# An antibody Fv against the β-sheet face of a Heyndrickxia HMA domain

## The target surface

The surface that the binder covers on the HMA domain-containing protein from Heyndrickxia consists mostly of β-strands, bordered by an acidic turn and the C-terminal tail. Exposed hydrophobic side chains lie among charged ones. The binder, an antibody Fv, meets this surface with loops from both its heavy chain (HC) and its light chain (LC).

Target sequence: MENMTVYAKNATDPSQIQLIEHELKKMDGIERVLSDTNDGEIKIEFNPGQLTQREIITKMEELNVHLILEE

Starting design: VH: EVQLVESGGGLVQPGGSLRLSCVASGLTLSNNAMSWVRQAPGKGLEWVSAIRAIGGNTYYSDSVKGRFTISRDSSMNTLYLQMDSLRVEDTAVYFCARDIGGLVVSSGNPQRLRGYWGQGTLVTVSS VL: QSVVTQPPSVSAAPGQKVTISCSGGSFGDDRYFTSWYQQLPGTAPKLLIYDDSQRASGIPDRFSGSKSGTSATLDITGLQTGDEADYYCGTYNFFTKILVFGGGTKLTVL

Predicted starting complex, target first:
């Protein structure tokens, strides 16, 4: 199992958070999702043998989530 | 490489004020959750304050709430701790750290979390 | 906030295993995440373990962390004299954003 933490600019709205959590939890390999509406922090525990970070990011972008990424 | 360098510590009387600075290089402060952690001489670690990446939300331990203010200046890539109404029990080495609650995921590559701590700056509150 | 307790000291010989415990937090709660830090004398702390069991970059696999419904532990195998340090656990609440450190454990390598 691995954890990834992301910050999402539009994850401070409760209805958007419910959508994000619901859709992520449908993906095979997602163990849990935690979201904090106060600062847009989302913590995702996933099985790296089933999902990659890139696949999770792609799904979130399809849900119109605006992630903060750093190279 | 990532570096965090604290400054602004010194000797101050009870009731006085100091402002600590932490200059970052190799990371962008506004994309990272940052913390201040202190350690009194011969004692353990105590979390003091944090500032979050989005919106700049700030958090404080009960021991400093109302007296200390964490902030950042994105143009200077610098984290601050404004310490007012200082007490003798605030005497400690103060560290800035990227260590709590936030990993910014790099596009296209998995990231391994690294804990980055400065070397600390000593604050002595004494009459 | 709850008090987080560690034994004040542990010791073992080179090559042996030591276990450092951390208790008193909400260790069975999926809202709390445990981290472990090494502090060599006169230096800043160094992150060993985050998110209960994940090793920080550059940390060898002889350091391992785990969490149960009653406590968290740091295991150090193949002890070396350079492992002599103070070790801290930290408990992070995802929602309150508060970190609470344990009191620290001095490891002596005999």
């Amino acid at each position: 199992m691995e954890n990834m933490t992301v910050y999402a600019k539009n994850a401070t709205d409760p209805s958007q958070i419910q959508l994000i959590e619901h859709e992520l939890k449908k993906m095979d390999g997602i163990e849990r999702v935690l979201s904090d509406t106060n600062d847009g922090e989302i913590k995702i525990e996933f099985n790296p043998g089933q999902l990659t970070q890139r696949e999770i990011i792609t799904k979130m972008e399809e849900l119109n989530v605006h992630l903060i990424l750093e190279e | 490489e990532v570096q965090l360098v604290e400054s602004g510590g010194g000797l101050v009387q009870p009731g006085g004020s100091l402002r600590l600075s932490c200059v970052a290089s190799g990371l962008t402060l506004s994309n990272n959750a940052m913390s201040w952690v202190r350690q009194a001489p011969g004692k353990g670690l105590e979390w003091v304050s944090a500032i979050r990446a989005i919106g700049g939300n700030t958090y404080y331990s009960d021991s400093v709430k109302g007296r200390f203010t964490i902030s950042r200046d994105s143009s200077m890539n610098t984290l601050y701790l404004q310490m007012d109404s200082l007490r003798v029990e605030d005497t400690a080495v103060y560290f800035c750290a990227r260590d709590i609650g936030g990993l910014v995921v790099s596009s296209g590559n998995p990231q391994r979390l690294r804990g980055y701590w400065g070397q600390g700056t000593l604050v002595t509150v004494s009459s | 906030q709850s008090v987080v307790t560690q034994p004040p000291s542990v010791s073992a010989a080179p090559g042996q295993k030591v276990t450092i415990s951390c208790s008193g937090g909400s260790f069975g709660d999926d809202r709390y995440f445990t981290s472990w830090y090494q502090q060599l004398p006169g230096t800043a702390p160094k992150l060993l373990i985050y998110d209960d069991s994940q090793r920080a970059s550059g940390i060898p696999d002889r350091f391992s962390g785990s969490k149960s419904g009653t406590s968290a532990t740091l295991d150090i195998t193949g002890l070396q004299t350079g492992d002599e340090a103070d070790y801290y656990c930290g408990t992070y609440n995802f929602f309150t954003k508060i970190l609470v450190f344990g009191g620290g454990t001095k490891l002596t390598v005999l």

Binder residues carry the prefix HC or LC, and unprefixed residues belong to the target. Numbering runs sequentially along each chain and follows no antibody scheme. All structures here are predictions, and every outcome is computed from them rather than measured. Each candidate carries a mutation chosen by a script and is compared with the parent, the best design so far, which it replaces only if the modelled interface improves.

## Around the starting footprint

The first candidate, HC I54Q, replaces a CDR-H2 isoleucine that rests against I68 in the target's tail. The modelled interface is essentially unchanged, and the parent stays. The glutamine keeps the I68 contact, lies against K9 and hydrogen-bonds to its backbone, while HC S106 gains a contact with M4. Added contacts evidently need not bring a net gain.

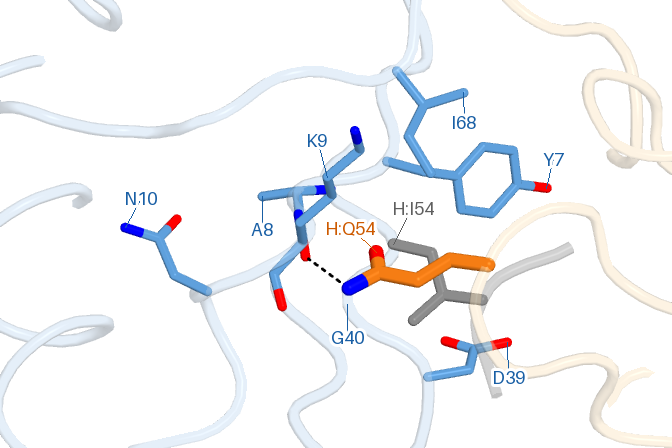
HC I54Q near Y7, K9 and I68, with the old side chain in gray, the new one in orange and target residues in blue. The close-ups each come from a single predicted structure, whose polar contacts are dashed; the description keeps to bonds found in a majority of the models.

In CDR-L1, LC F33 lies against the strand residues L34 and K43, and LC F33W enlarges its ring. The modelled interface deteriorates. Tryptophan retains both partners and also reaches N3, R32 and E45. Nearby, LC D52 gains a salt bridge to R32 and LC Q54 bonds to the M1 backbone, but LC K67 comes close to the like-charged R32 and LC Y92 loses its hydrogen bond to E41. The larger ring may force an unfavorable adjustment of its surroundings.

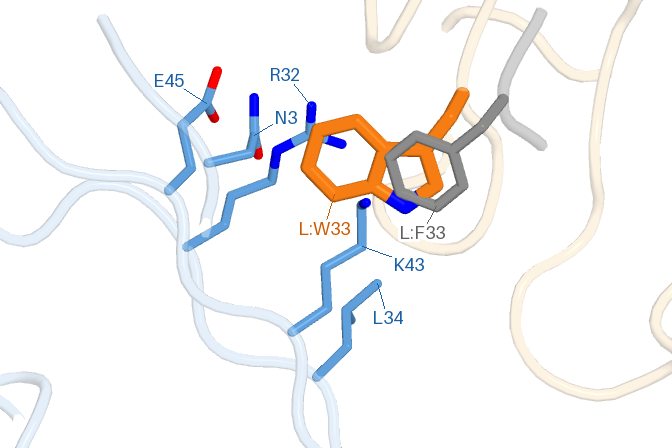
LC F33W among N3, R32, L34, K43 and E45.

LC Q54T shortens a CDR-L2 glutamine that touches E2 and hydrogen-bonds to the N3 backbone. This makes no appreciable difference to the modelled interface, and the glutamine is kept. Threonine has no persistent contact with the target, which suggests that these N-terminal interactions contribute little in this parent.

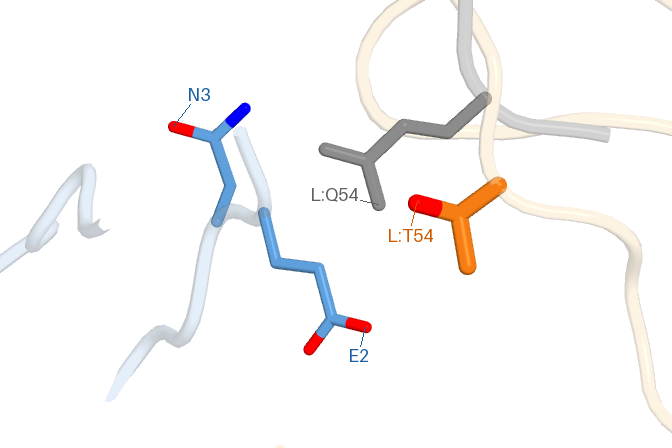
LC Q54T beside E2 and N3.

LC K97, in CDR-L3, forms salt bridges with D36, D39 and E41 around the acidic turn. With LC K97A, the modelled interface deteriorates sharply, and the Fv can no longer be placed reliably on the target. The lysine probably anchors the complex by compensating the clustered negative charges, which a methyl group cannot do.

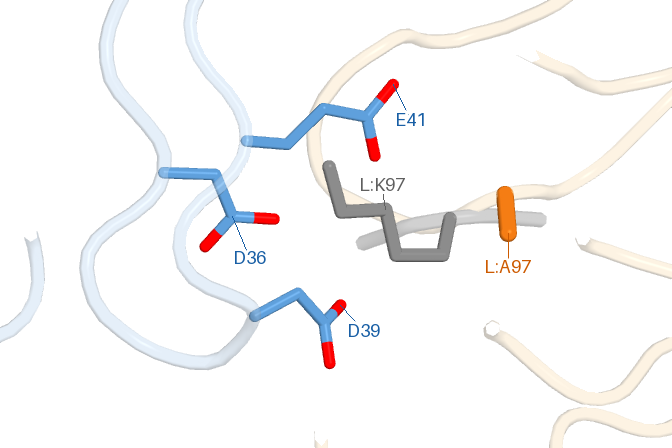
LC K97A facing D36, D39 and E41.

LC F33I exchanges the ring lying on L34 and K43 for a β-branched aliphatic side chain. The modelled interface deteriorates, and the prediction settles on no trustworthy arrangement. There are thus no new contacts to interpret, but hydrophobicity alone appears insufficient here.

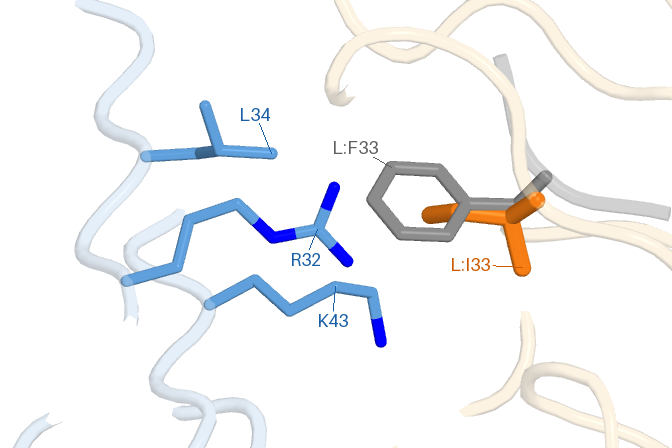
LC F33I with R32, L34 and K43.

In CDR-H3, HC S107E puts a longer, acidic residue in place of a serine that contacts L69. The modelled interface holds about level, so the mutation is not carried forward. Glutamate only grazes T5, while HC R52 gains a contact with Y7. The serine's contact with the tail seems dispensable.

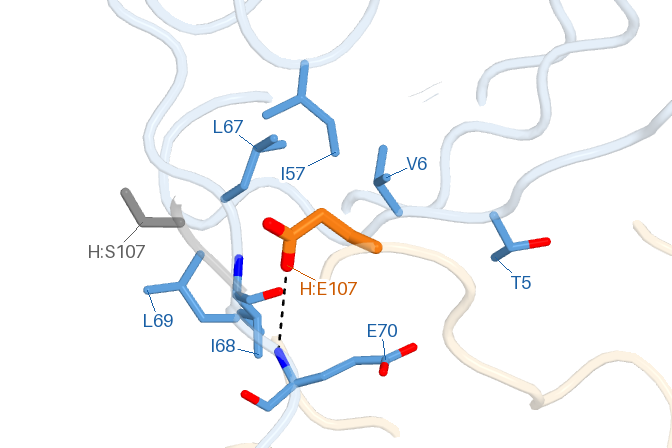
HC S107E near T5, L69 and E70, with the old binder superimposed on the new pose.

HC N57 hydrogen-bonds from CDR-H2 to the backbone of N38, and HC N57Q lengthens it by one methylene. The modelled interface neither improves nor deteriorates appreciably, leaving the parent in place. Glutamine preserves the bond and also leans on D39, so either amide seems able to serve the turn.

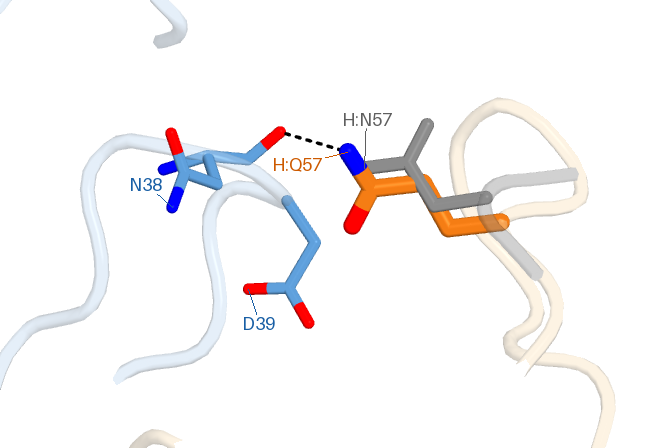
HC N57Q at N38 and D39.

## The first strand and the approach to the acidic turn

HC L103G removes a CDR-H3 side chain that has no stable contact with the target. The modelled interface improves, and this candidate becomes the parent. The glycine backbone hydrogen-bonds to T5 on the first strand. Elsewhere, HC R98 forms a salt bridge with E70, HC V104 meets Y7 and HC P110 meets Q53. Less bulk and greater backbone freedom probably let the loop settle against the target.

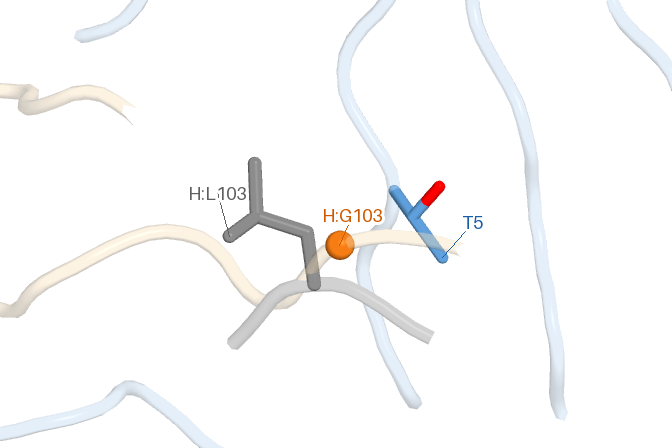
HC L103G next to T5.

LC F94 sits in CDR-L3 across L34, S35, D36, E41 and K43. When LC F94Y adds a hydroxyl to its ring, the modelled interface deteriorates. Tyrosine keeps all these partners and adds hydrogen bonds to the backbones of L34 and E41, so the contacts alone do not explain the result. Burying the hydroxyl may cost more than those bonds return.

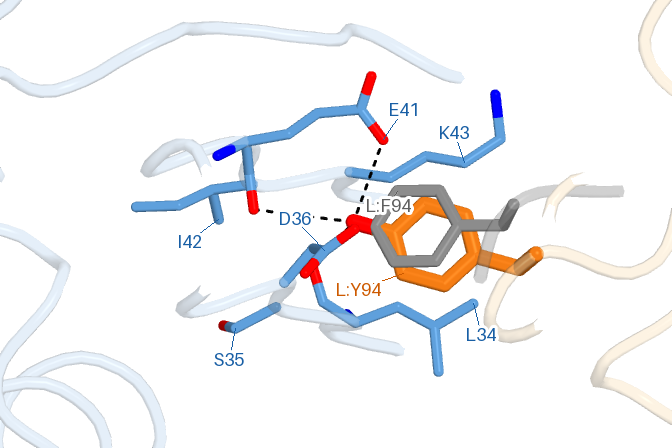
LC F94Y over L34, S35, D36, E41 and K43.

HC A53V enlarges a CDR-H2 alanine that lacks any consistent target partner. The modelled interface improves markedly, and the mutation joins HC L103G in the parent. Valine now rests against Y7. Its extra methyl groups plausibly fill a gap beside the aromatic ring, burying nonpolar surface with little loss of flexibility.

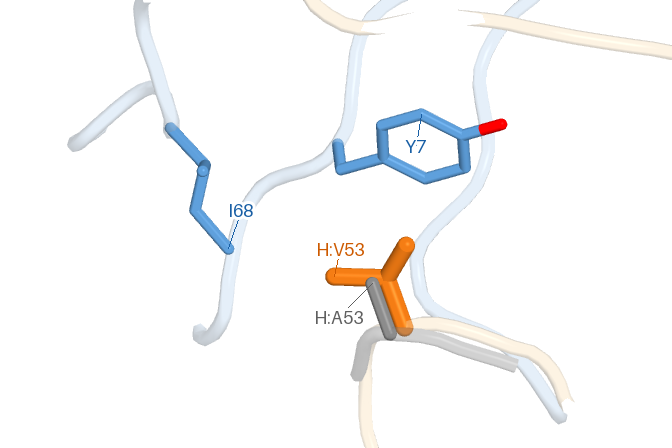
HC A53V with Y7 and I68.

LC F95L alters a CDR-L3 phenylalanine that only brushes L34, S35 and D36. The result is a deterioration of the modelled interface. Leucine maintains no contact with the target, although LC K97 gains packing against D36. Even a lightly engaged ring may help to cover the strand or support its own loop.

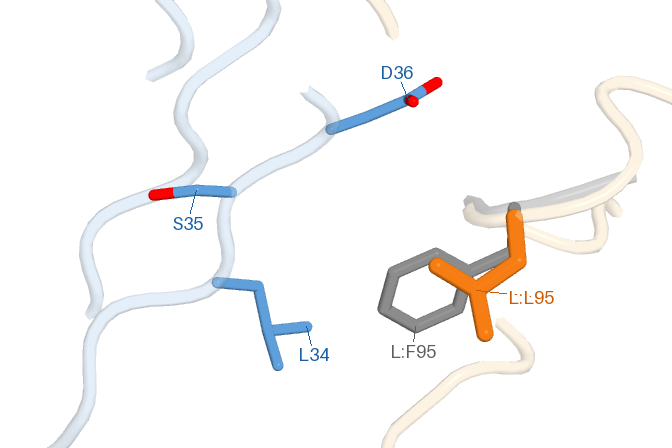
LC F95L alongside L34, S35 and D36.

In the current parent, HC G103 makes only glancing contact with T5 and Y7. HC G103R gives it a long, charged side chain, and the modelled interface deteriorates. Arginine skims M4, T5 and Q53 without forming a salt bridge. Since leucine also fares worse than glycine, the position seems to favor smallness or backbone flexibility.

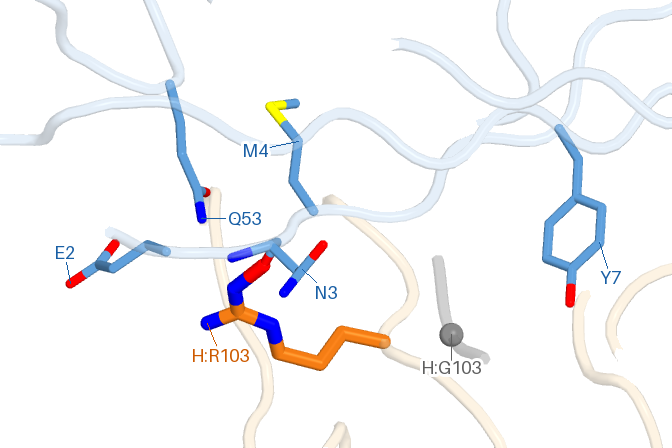
HC G103R near M4, Y7 and Q53.

## The N-terminus and the strand bearing E41 and K43

LC Q54N shortens the glutamine that now lies against E2 and N3 and bonds to the N3 backbone. Here the modelled interface deteriorates. Asparagine keeps the hydrogen bond but loses the packing. That loss is an incomplete explanation, because threonine gives up both without penalty in the earlier parent. The position may matter more after the HC mutations, or the shorter amide may hold its bond only with strain.

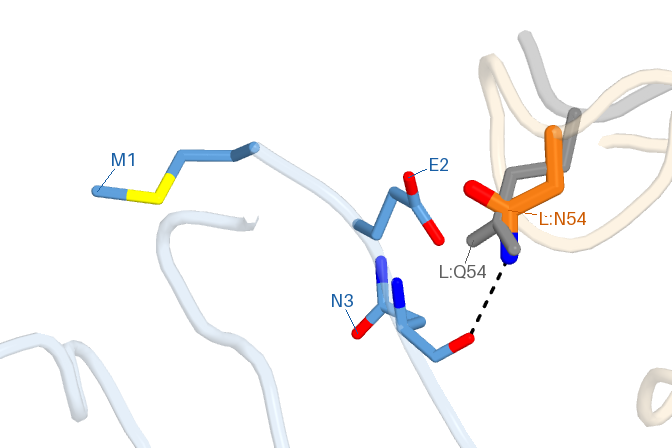
LC Q54N beside M1, E2 and N3.

Also in CDR-L2, LC D51 touches N3 and forms a salt bridge with K43. LC D51E keeps the charge and extends its reach. The modelled interface deteriorates severely, even though both interactions persist and a hydrogen bond to T5 appears. The contacts offer no clear cause, but the extra methylene may be hard to accommodate at a spacing that suits aspartate.

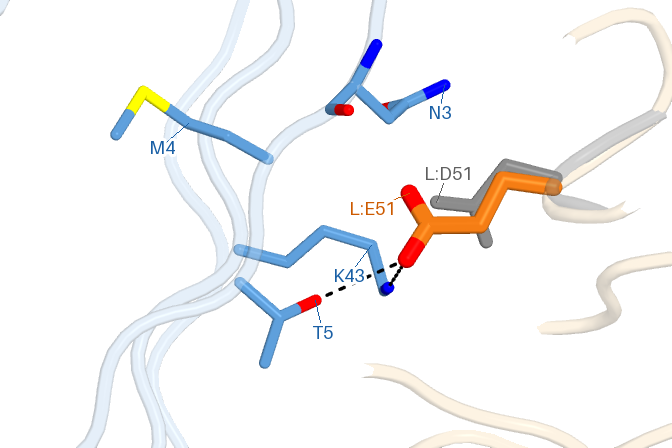
LC D51E with N3, T5 and K43.

LC F33L substitutes leucine for the ring that spans L34 and K43. A large deterioration of the modelled interface follows. Leucine holds K43 but loses L34, while HC I54 loses its packing against G40 and HC Y59 against D39. Gains elsewhere, including a salt bridge from HC R52 to D39, do not compensate. Together with the tryptophan and isoleucine candidates, this suggests that the site needs a flat ring of phenylalanine's size.

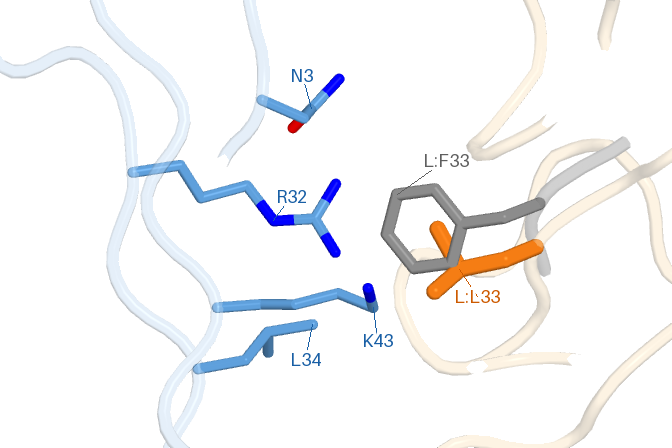
LC F33L among N3, R32, L34 and K43.

LC Y92, in CDR-L3, has only a marginal contact with E41 in this parent. With LC Y92W the modelled interface improves, and the mutation is carried forward. Tryptophan itself merely grazes K43, but LC F94 gains a contact with I42 and LC F95 settles against D36. The benefit is probably indirect, with the indole bracing the neighboring rings against the sheet.

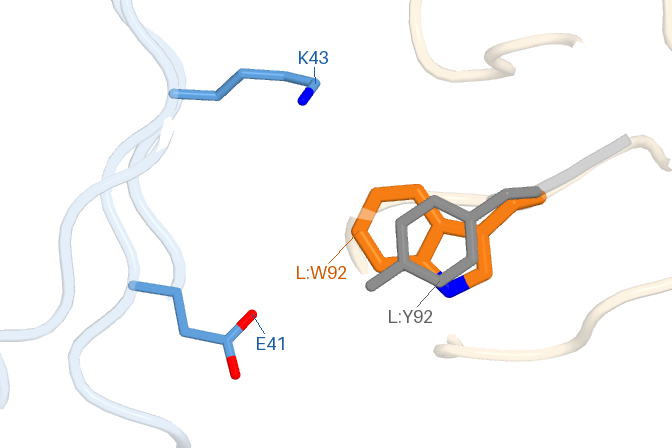
LC Y92W near E41 and K43.

HC R52N removes the charge of a CDR-H2 arginine that lies along D39 and forms a salt bridge with E41. The modelled interface deteriorates greatly. Asparagine still touches D39, but the bridge is gone, as are the packing of HC Y59 on D39 and LC F94 on I42 and the bond from HC S107 to E71. LC K97 gains a bridge to D39, yet the acidic cluster appears to need a positive partner from each chain.

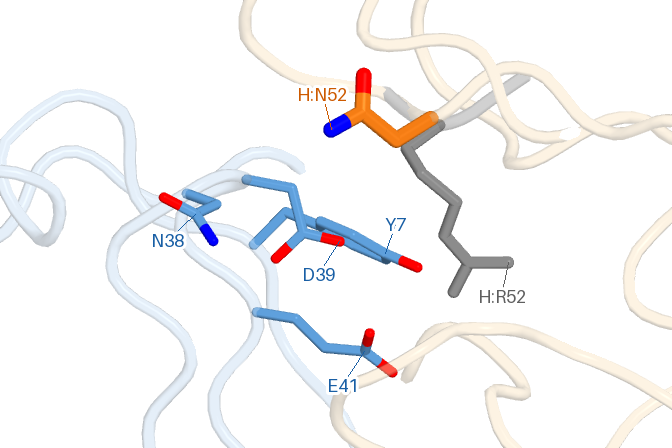
HC R52N facing Y7, N38, D39 and E41.

## The interface as a whole

The best design combines HC A53V/L103G with LC Y92W. Its modelled interface is greatly improved over that of the starting design and is predicted with confidence.

Final design: VH: EVQLVESGGGLVQPGGSLRLSCVASGLTLSNNAMSWVRQAPGKGLEWVSAIRVIGGNTYYSDSVKGRFTISRDSSMNTLYLQMDSLRVEDTAVYFCARDIGGGVVSSGNPQRLRGYWGQGTLVTVSS VL: QSVVTQPPSVSAAPGQKVTISCSGGSFGDDRYFTSWYQQLPGTAPKLLIYDDSQRASGIPDRFSGSKSGTSATLDITGLQTGDEADYYCGTWNFFTKILVFGGGTKLTVL

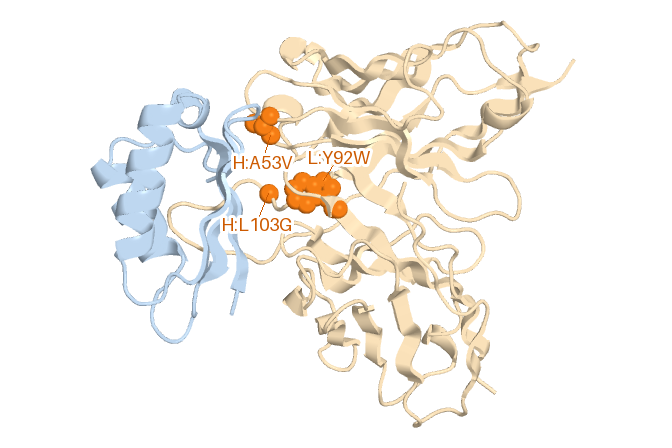
The final complex, with the target in pale blue, the binder in pale orange and the side chains that differ from the start as orange spheres.

At the acidic cluster of D36, D39 and E41, the predictions favor long, positively charged side chains at HC 52 and LC 97. Over L34 and K43 they favor phenylalanine at LC 33 and LC 94, accompanied by phenylalanine at LC 95 and tryptophan at LC 92. The short aspartate at LC 51 is the preferred counter-charge for K43, and glutamine at LC 54 fares better than asparagine beside the N-terminus.

Along the first strand, the predictions favor a compact hydrophobic valine at HC 53 against Y7. They also favor glycine at HC 103, in a loop whose HC V104 and HC V105 lie against the target's tail. HC 54, HC 57 and HC 107 each tolerate the one polar replacement tried, without benefit.

On this computed evidence, a design should avoid neutralizing either basic anchor, replacing the LC phenylalanines with aliphatic residues, enlarging LC F33, adding a hydroxyl to LC F94, lengthening LC D51 or returning bulk to HC 103. An extra hydrogen bond is a poor guide by itself, since the predictions appear to favor side chains whose size and shape fit the sheet.